Client: The target is the transcriptional regulatory protein RcsA from Salmonella typhi.

Target sequence: MSTIIMDLCSYTRLGLSGYLVSRGVKKREINDIETVDELAIACGAHQPSVVFINEDCFIHTPSDSQQIKQIINQHPDTLFIVFMAIANVHFDEYLLVRKNLLISSKSIKPDSLDTLLGDILKKESGISGTINLPTLSLSRTESSMLRMWMEGQGTIQISDRMNIKAKTVSSHKGNIKRKIKTHNKQVIYHVVRLTDNVTNGIFANMR

Starting binder sequence: GMEERIQFDIDVSRELLRMAAADKGETPVWDDLFWLFILYFVVKRIIKELKDMGVDNMDSQILKLQYKQLKELKKMFEVMIPKVEATQ

Predicted structure:
């Protein structure tokens, strides 16, 4: 299984390599990189099944974020697993944001990572590397409220602007927290920001 | 084959445990915990696989040595992980 690891921390790359080798991936099939330009070349050359990316490799440079977005779009058969760079907050879940894009953090439990990659790592005859999970999808109302909430508007202000009761705003916040698998607003900010940078946005799936 | 893959994970585990012991808290805690938890999980799984295969009855002296080394590494992870968590 061809794999790319994009992370600035050499020990993280080594640890992931240890995991992959333990699952039968050959060491020569694992390609370590640090930059977005290297990723574009490696994806073209190796057509990887899985790419692990640390957000810090691209998020601080708008042109790098745009290039990641293009790479993800150009490689629909590659699963991109992006680790959010979350300082001082815990998030041990994973979210399928697009068919080929998954977001998590370095606090993910190894059992969750193993379950997530189990079918891909056991792949037969190159048939499928796709994760069979529902993608993150927000209703129109949830998306409108989330936009106001991320802009800093409070429950009362959102209630007034949407002409709905504050209790209903709180219910929508609860639904968003359930869908993003966190009660932490800062994690929600990170998910929205990352998705906006590497896709057409979290709201592009409104139906 | 198998012995080479196991040796890679032994060598990686030793390197990462040594680096975690030398770290003065300058590395973000979740970066350290990420690979510590991953390698601890890997080491435990290999120990279980070797035990299930009956390594004590195998002819391979390399696998028997590796099994012993993995059990020692497992103990080292069980000591190191709480130490790193406490540096938060």

Consultant: Every structure and every shift in binding here comes from computation, not measurement.

Client: What do the binder mutations R5->A, W30->P, F37->N and D59->N do together?

Consultant: They are predicted to weaken binding greatly. Originally, R5 rests on target V21 and W30 grazes the target loops around H90 and K106, while F37 and D59 have no lasting contact. The variant has no reliable placement. Proline may disrupt the binder's second helix, but its effect is not isolated.

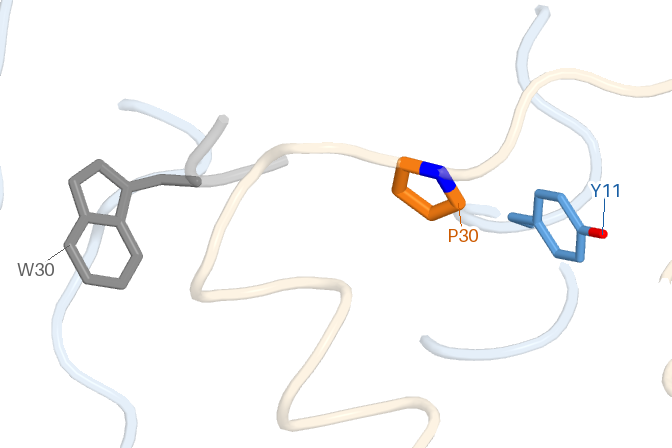
W30->P near target Y11, with the old binder overlaid on the new pose; the old side chain is gray, the new one orange and target residues blue. These views use one predicted model apiece and draw its polar contacts as dashes; only those that persist from model to model count as bonds in the text.

Client: How about M19->F, W35->Y, V42->F and R45->L?

Consultant: Computed binding drops sharply. In the starting design, still the incumbent, M19 and W35 meet target Y11, V42 lies against target Y19 and S22, and R45 forms a salt bridge with target D114. The variant's bound geometry is too uncertain to show which mutation matters.

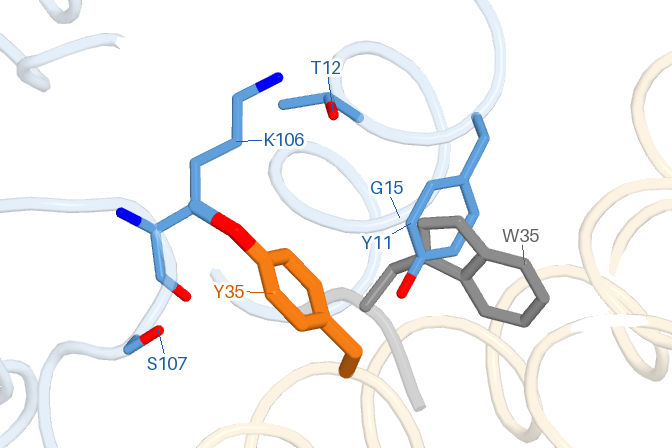
W35->Y with target Y11, T12 and G15.

Client: And R5->P, W30->R and F41->W?

Consultant: This variant underperforms badly in silico. The incumbent's F41 sits on target P110 and D114, but the new contacts cannot be assigned with confidence. Proline in the first helix, where R5 meets target V21, is one possible cause.

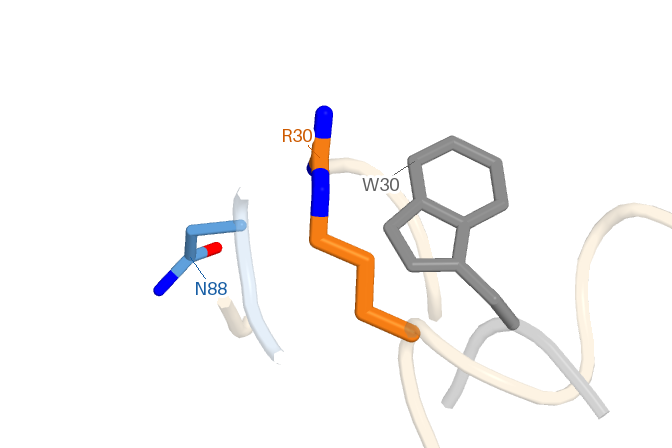
W30->R near target N88, with the old binder overlaid on the new pose.

Client: What happens with W30->Y, F37->N and F41->W?

Consultant: The set is expected to enhance affinity and becomes the incumbent. In the second helix, Y30 settles against target K106, which W30 only grazes, and N37 brushes target P110. W41 keeps target P110 and D114 and adds a hydrogen bond to target D111, something phenylalanine's ring cannot offer. That may help, though no single mutation can take the credit.

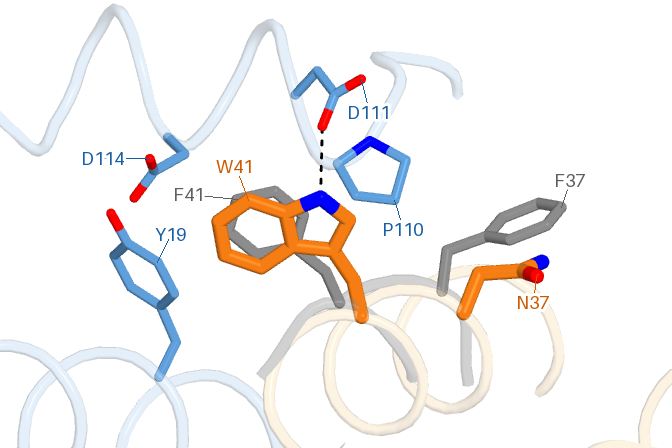
F41->W and F37->N with target Y19, P110, D111 and D114.

Client: What about M19->F alone?

Consultant: Computed binding goes up slightly, so F19 is carried forward. Methionine at this first-helix position touches target S10 and Y11, with a backbone hydrogen bond to the latter. Phenylalanine keeps only the packing against that tyrosine, so the contacts do not explain the gain.

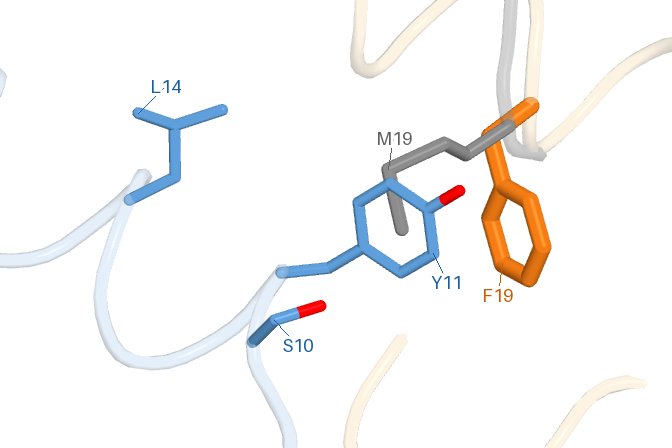
M19->F with target S10, Y11 and L14.

Client: How does I38->Q fare?

Consultant: It is predicted to be severely damaging. From the second helix, I38 lightly touches target G15, L16, Y19, P110 and L113, whereas glutamine contacts only P110. This patch is largely nonpolar, so an amide probably pays for shedding water without finding a hydrogen-bond partner.

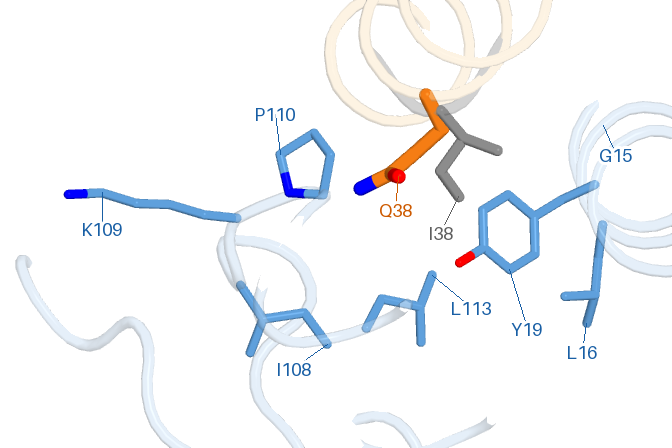
I38->Q with target G15, L16, Y19, P110 and L113.

Client: What of R5->L, F8->M, F34->Y and R45->Y?

Consultant: They are expected to reduce affinity substantially. In the incumbent, F8 covers target S17, G18, V21 and K27, and F34 nestles among target T12, L16, F83 and K106. An added hydroxyl may fit poorly at binder position 34, but with four mutations and no dependable complex, that is conjecture.

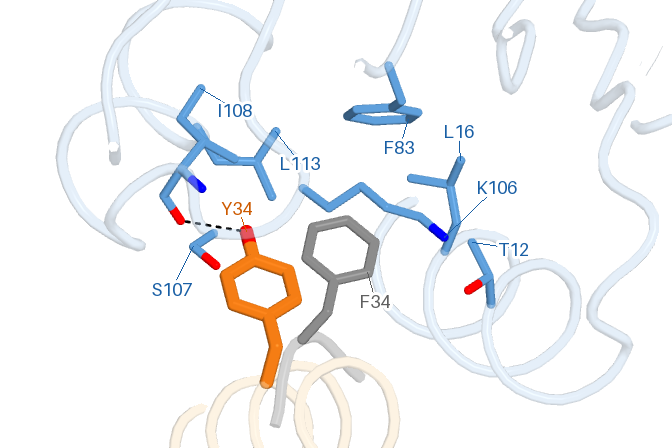
F34->Y with target T12, L16, F83 and K106.

Client: And V12->E, E15->W and I38->V?

Consultant: Computed binding falls steeply. The incumbent's V12 and E15 both lean on target L14, and the variant's position on the target is unresolved. A new charge beside that leucine could be costly, as could shortening binder I38, but these effects cannot be separated.

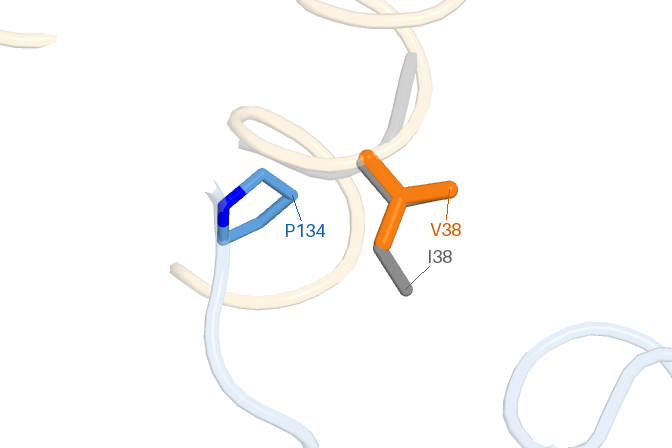
I38->V near target P134, with the old binder overlaid on the new pose.

Client: What comes of F8->T, D9->H, D31->E and W35->Y?

Consultant: The variant underperforms in silico by a wide margin. Binder E31 preserves the salt bridge to target K106, Y35 still meets target Y11 and T12, and H9 skims target G18 and S22. The clearest loss is at binder position 8, where threonine retains only target V21, suggesting that the broad phenyl ring is useful.

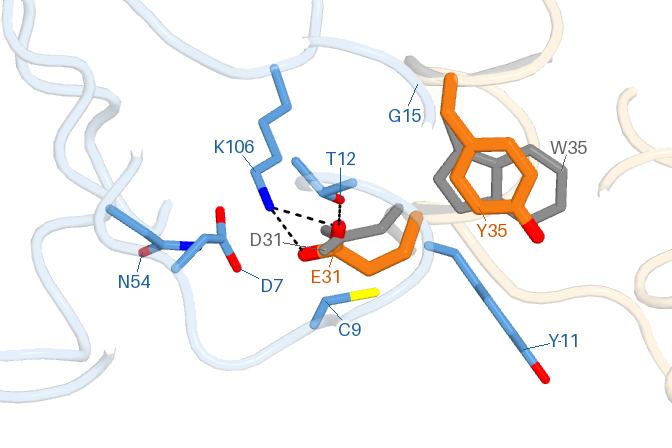
D31->E and W35->Y with target C9, Y11, T12 and K106.

Client: How about D9->Q, E15->W, L16->I and W35->Y?

Consultant: These are predicted to weaken binding. Binder Q9 gains a hydrogen bond to the backbone of target G18, W15 reaches target Y11, and Y35 keeps tryptophan's partners. However, I16 loses target Y11, and F8 slips off target S17 and G18. Those losses may outweigh the additions.

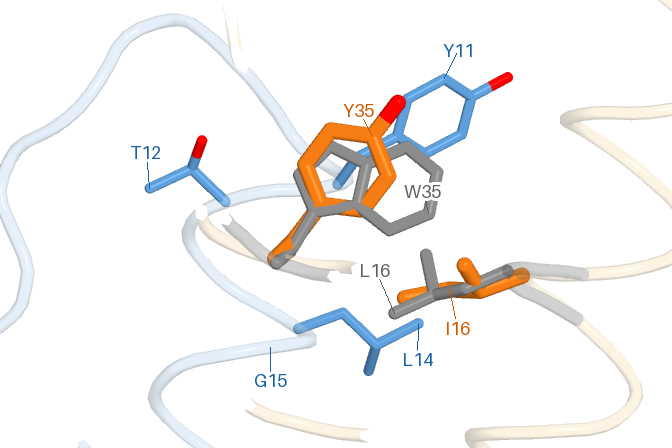
W35->Y and L16->I with target Y11, T12, L14 and G15.

Client: What does the binder's L16->T do by itself?

Consultant: It is predicted to be tolerated, with little change, and the incumbent stays. Threonine touches target Y11 and L14 just as leucine does, so this first-helix position apparently does not need leucine's bulk.

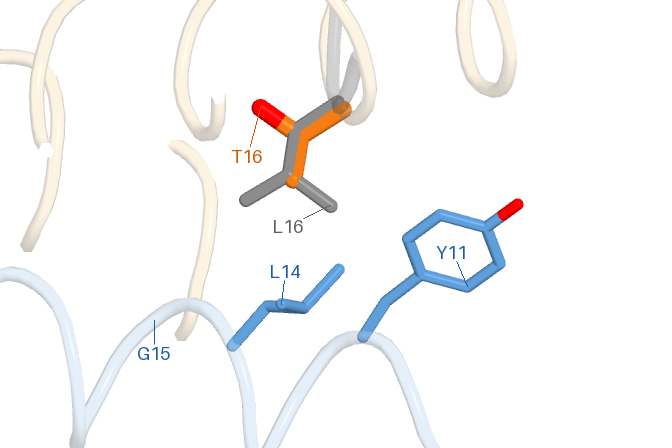
L16->T with target Y11, L14 and G15.

Client: And F8->Y, D9->Q, L16->R and W35->L?

Consultant: Computed binding goes down. Of F8's partners, Y8 keeps only target V21. Binder R16 loses target L14, while L35 trades target T12 for L14. Binder Q9 again hydrogen-bonds to the backbone of target G18, which seems too little to offset the thinner packing along the first helix.

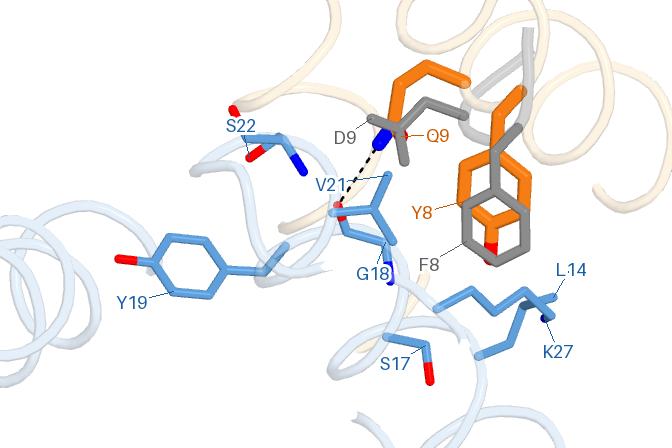
F8->Y and D9->Q with target S17, G18, V21 and K27.

Client: What is the effect of F34->M?

Consultant: It is expected to reduce affinity. Methionine still reaches target L16, F83 and K106 but misses T12, and binder D31 loses its hydrogen bond to that same threonine. A rigid phenyl ring probably fills this site better than a flexible chain.

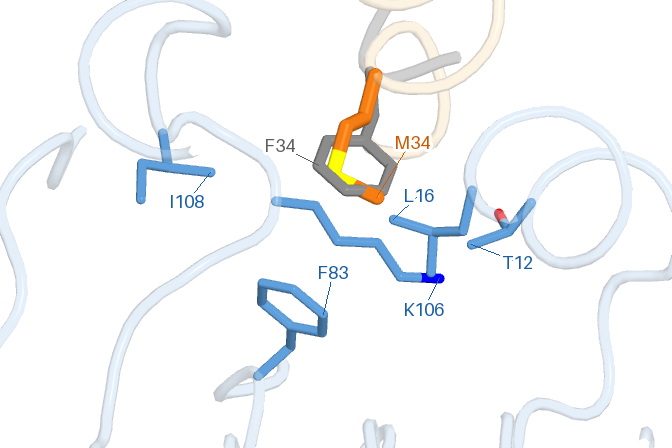
F34->M with target T12, L16, F83 and K106.

Client: How does R45->H compare?

Consultant: It is predicted to weaken binding drastically. R45, on the second helix, hydrogen-bonds to the backbone of target S22 and lies along target R23 despite their shared positive charge. Histidine holds no persistent contact. Its shorter reach or mostly neutral state may be responsible.

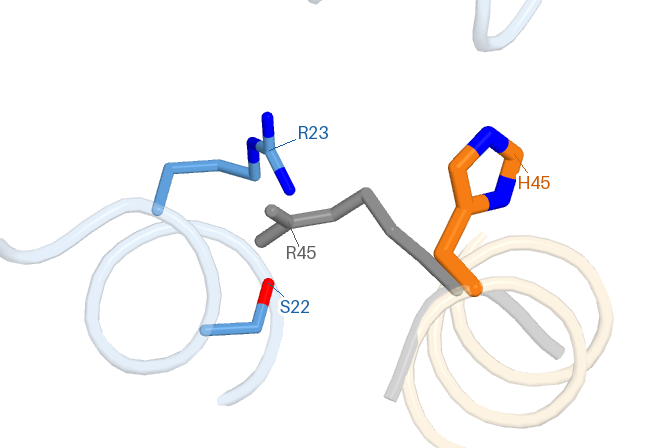
R45->H with target S22 and R23.

Client: What about D9->V, L16->T, D32->I and W35->G?

Consultant: This variant outperforms the incumbent in silico and replaces it. Binder I32 packs against target Y11, whereas D32 has no stable partner. T16 keeps that tyrosine, G35 only grazes it, and V9 brushes target G18 and S22. Binder F19 gains target S10 and L14, plus a backbone hydrogen bond to target Y11, although D31 loses some contacts. Removing the bulky tryptophan may let its neighbors close around the tyrosine, but the gain belongs to the whole set.

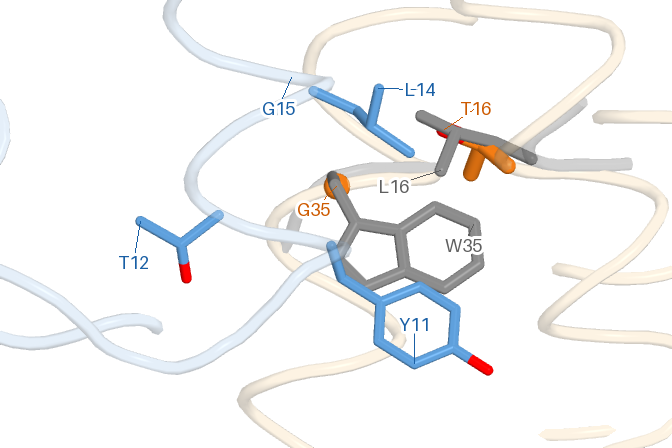
L16->T and W35->G with target Y11, T12, L14 and G15.

Client: And T16->V, F19->L and R45->K?

Consultant: Computed binding stays about level, so the incumbent remains. Binder V16 shifts from target Y11 to L14, while L19 keeps its packing and backbone hydrogen bond with target Y11. K45 has no regular partner, but R45 in this incumbent merely sits near target R23, so there may be little contact to lose.

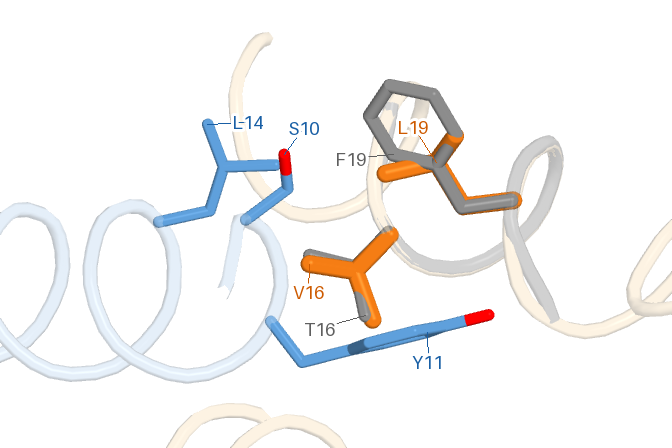
F19->L and T16->V with target S10, Y11 and L14.

Client: What does Y30->R do?

Consultant: The mutation is predicted to be tolerated without a clear gain, and is not kept. Y30 lies against the target loop from A87 to H90 and against target S107. Arginine instead hydrogen-bonds to target S107 and the backbones of I86 and V89, and rests on target I86 and K106. Polar bonds seem to compensate for the ring's packing.

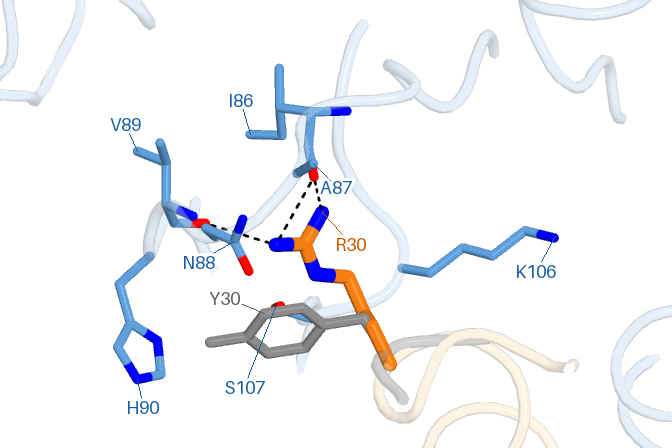
Y30->R with target I86, V89, K106 and S107.

Client: Which design ranks highest overall?

Consultant: The one carrying D9->V, L16->T, M19->F, W30->Y, D32->I, W35->G, F37->N and F41->W. It is predicted to bind far better than the starting design, with a confidently modelled interface.

Its sequence is: GMEERIQFVIDVSRETLRFAAADKGETPVYDILFGLNILYWVVKRIIKELKDMGVDNMDSQILKLQYKQLKELKKMFEVMIPKVEATQ

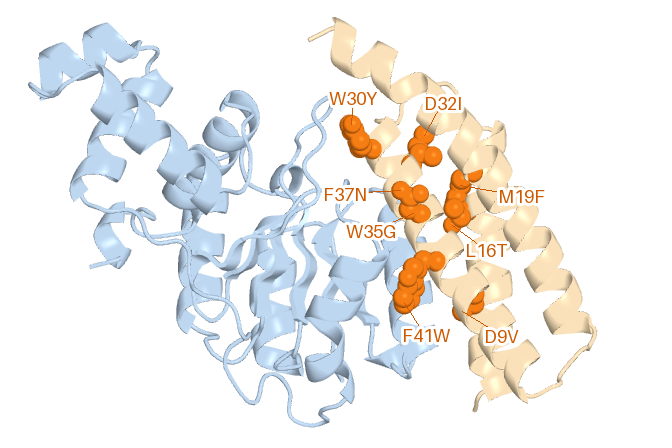
The whole final complex, with the target pale blue, the binder pale orange and side chains that differ from the start as orange spheres.

Client: What does this target want from a binder?

Consultant: The predictions favor two helices presenting a mostly nonpolar face to the target helix running from S10 to R23. Single mutations support phenylalanine at binder position 34, against target L16 and F83, and isoleucine at 38, over target G15. Binder position 45 appears to prefer a long, positively charged side chain, and phenylalanine has a slight edge over methionine at 19.

Combined variants give less direct support for binder F8 across target G18 and V21, W41 hydrogen-bonding to target D111, and I32 with a small residue at 35 beside target Y11. There is latitude at binder position 16, which accepts leucine or threonine, and at 30, which accepts tyrosine or arginine.

The predictions disfavor glutamine at 38, methionine at 34 and histidine at 45 in the binder. Every variant that replaces F8 or puts proline in a helix also underperforms in silico, though always alongside other mutations. An added hydrogen bond is no assurance of a predicted gain when nonpolar packing is lost nearby.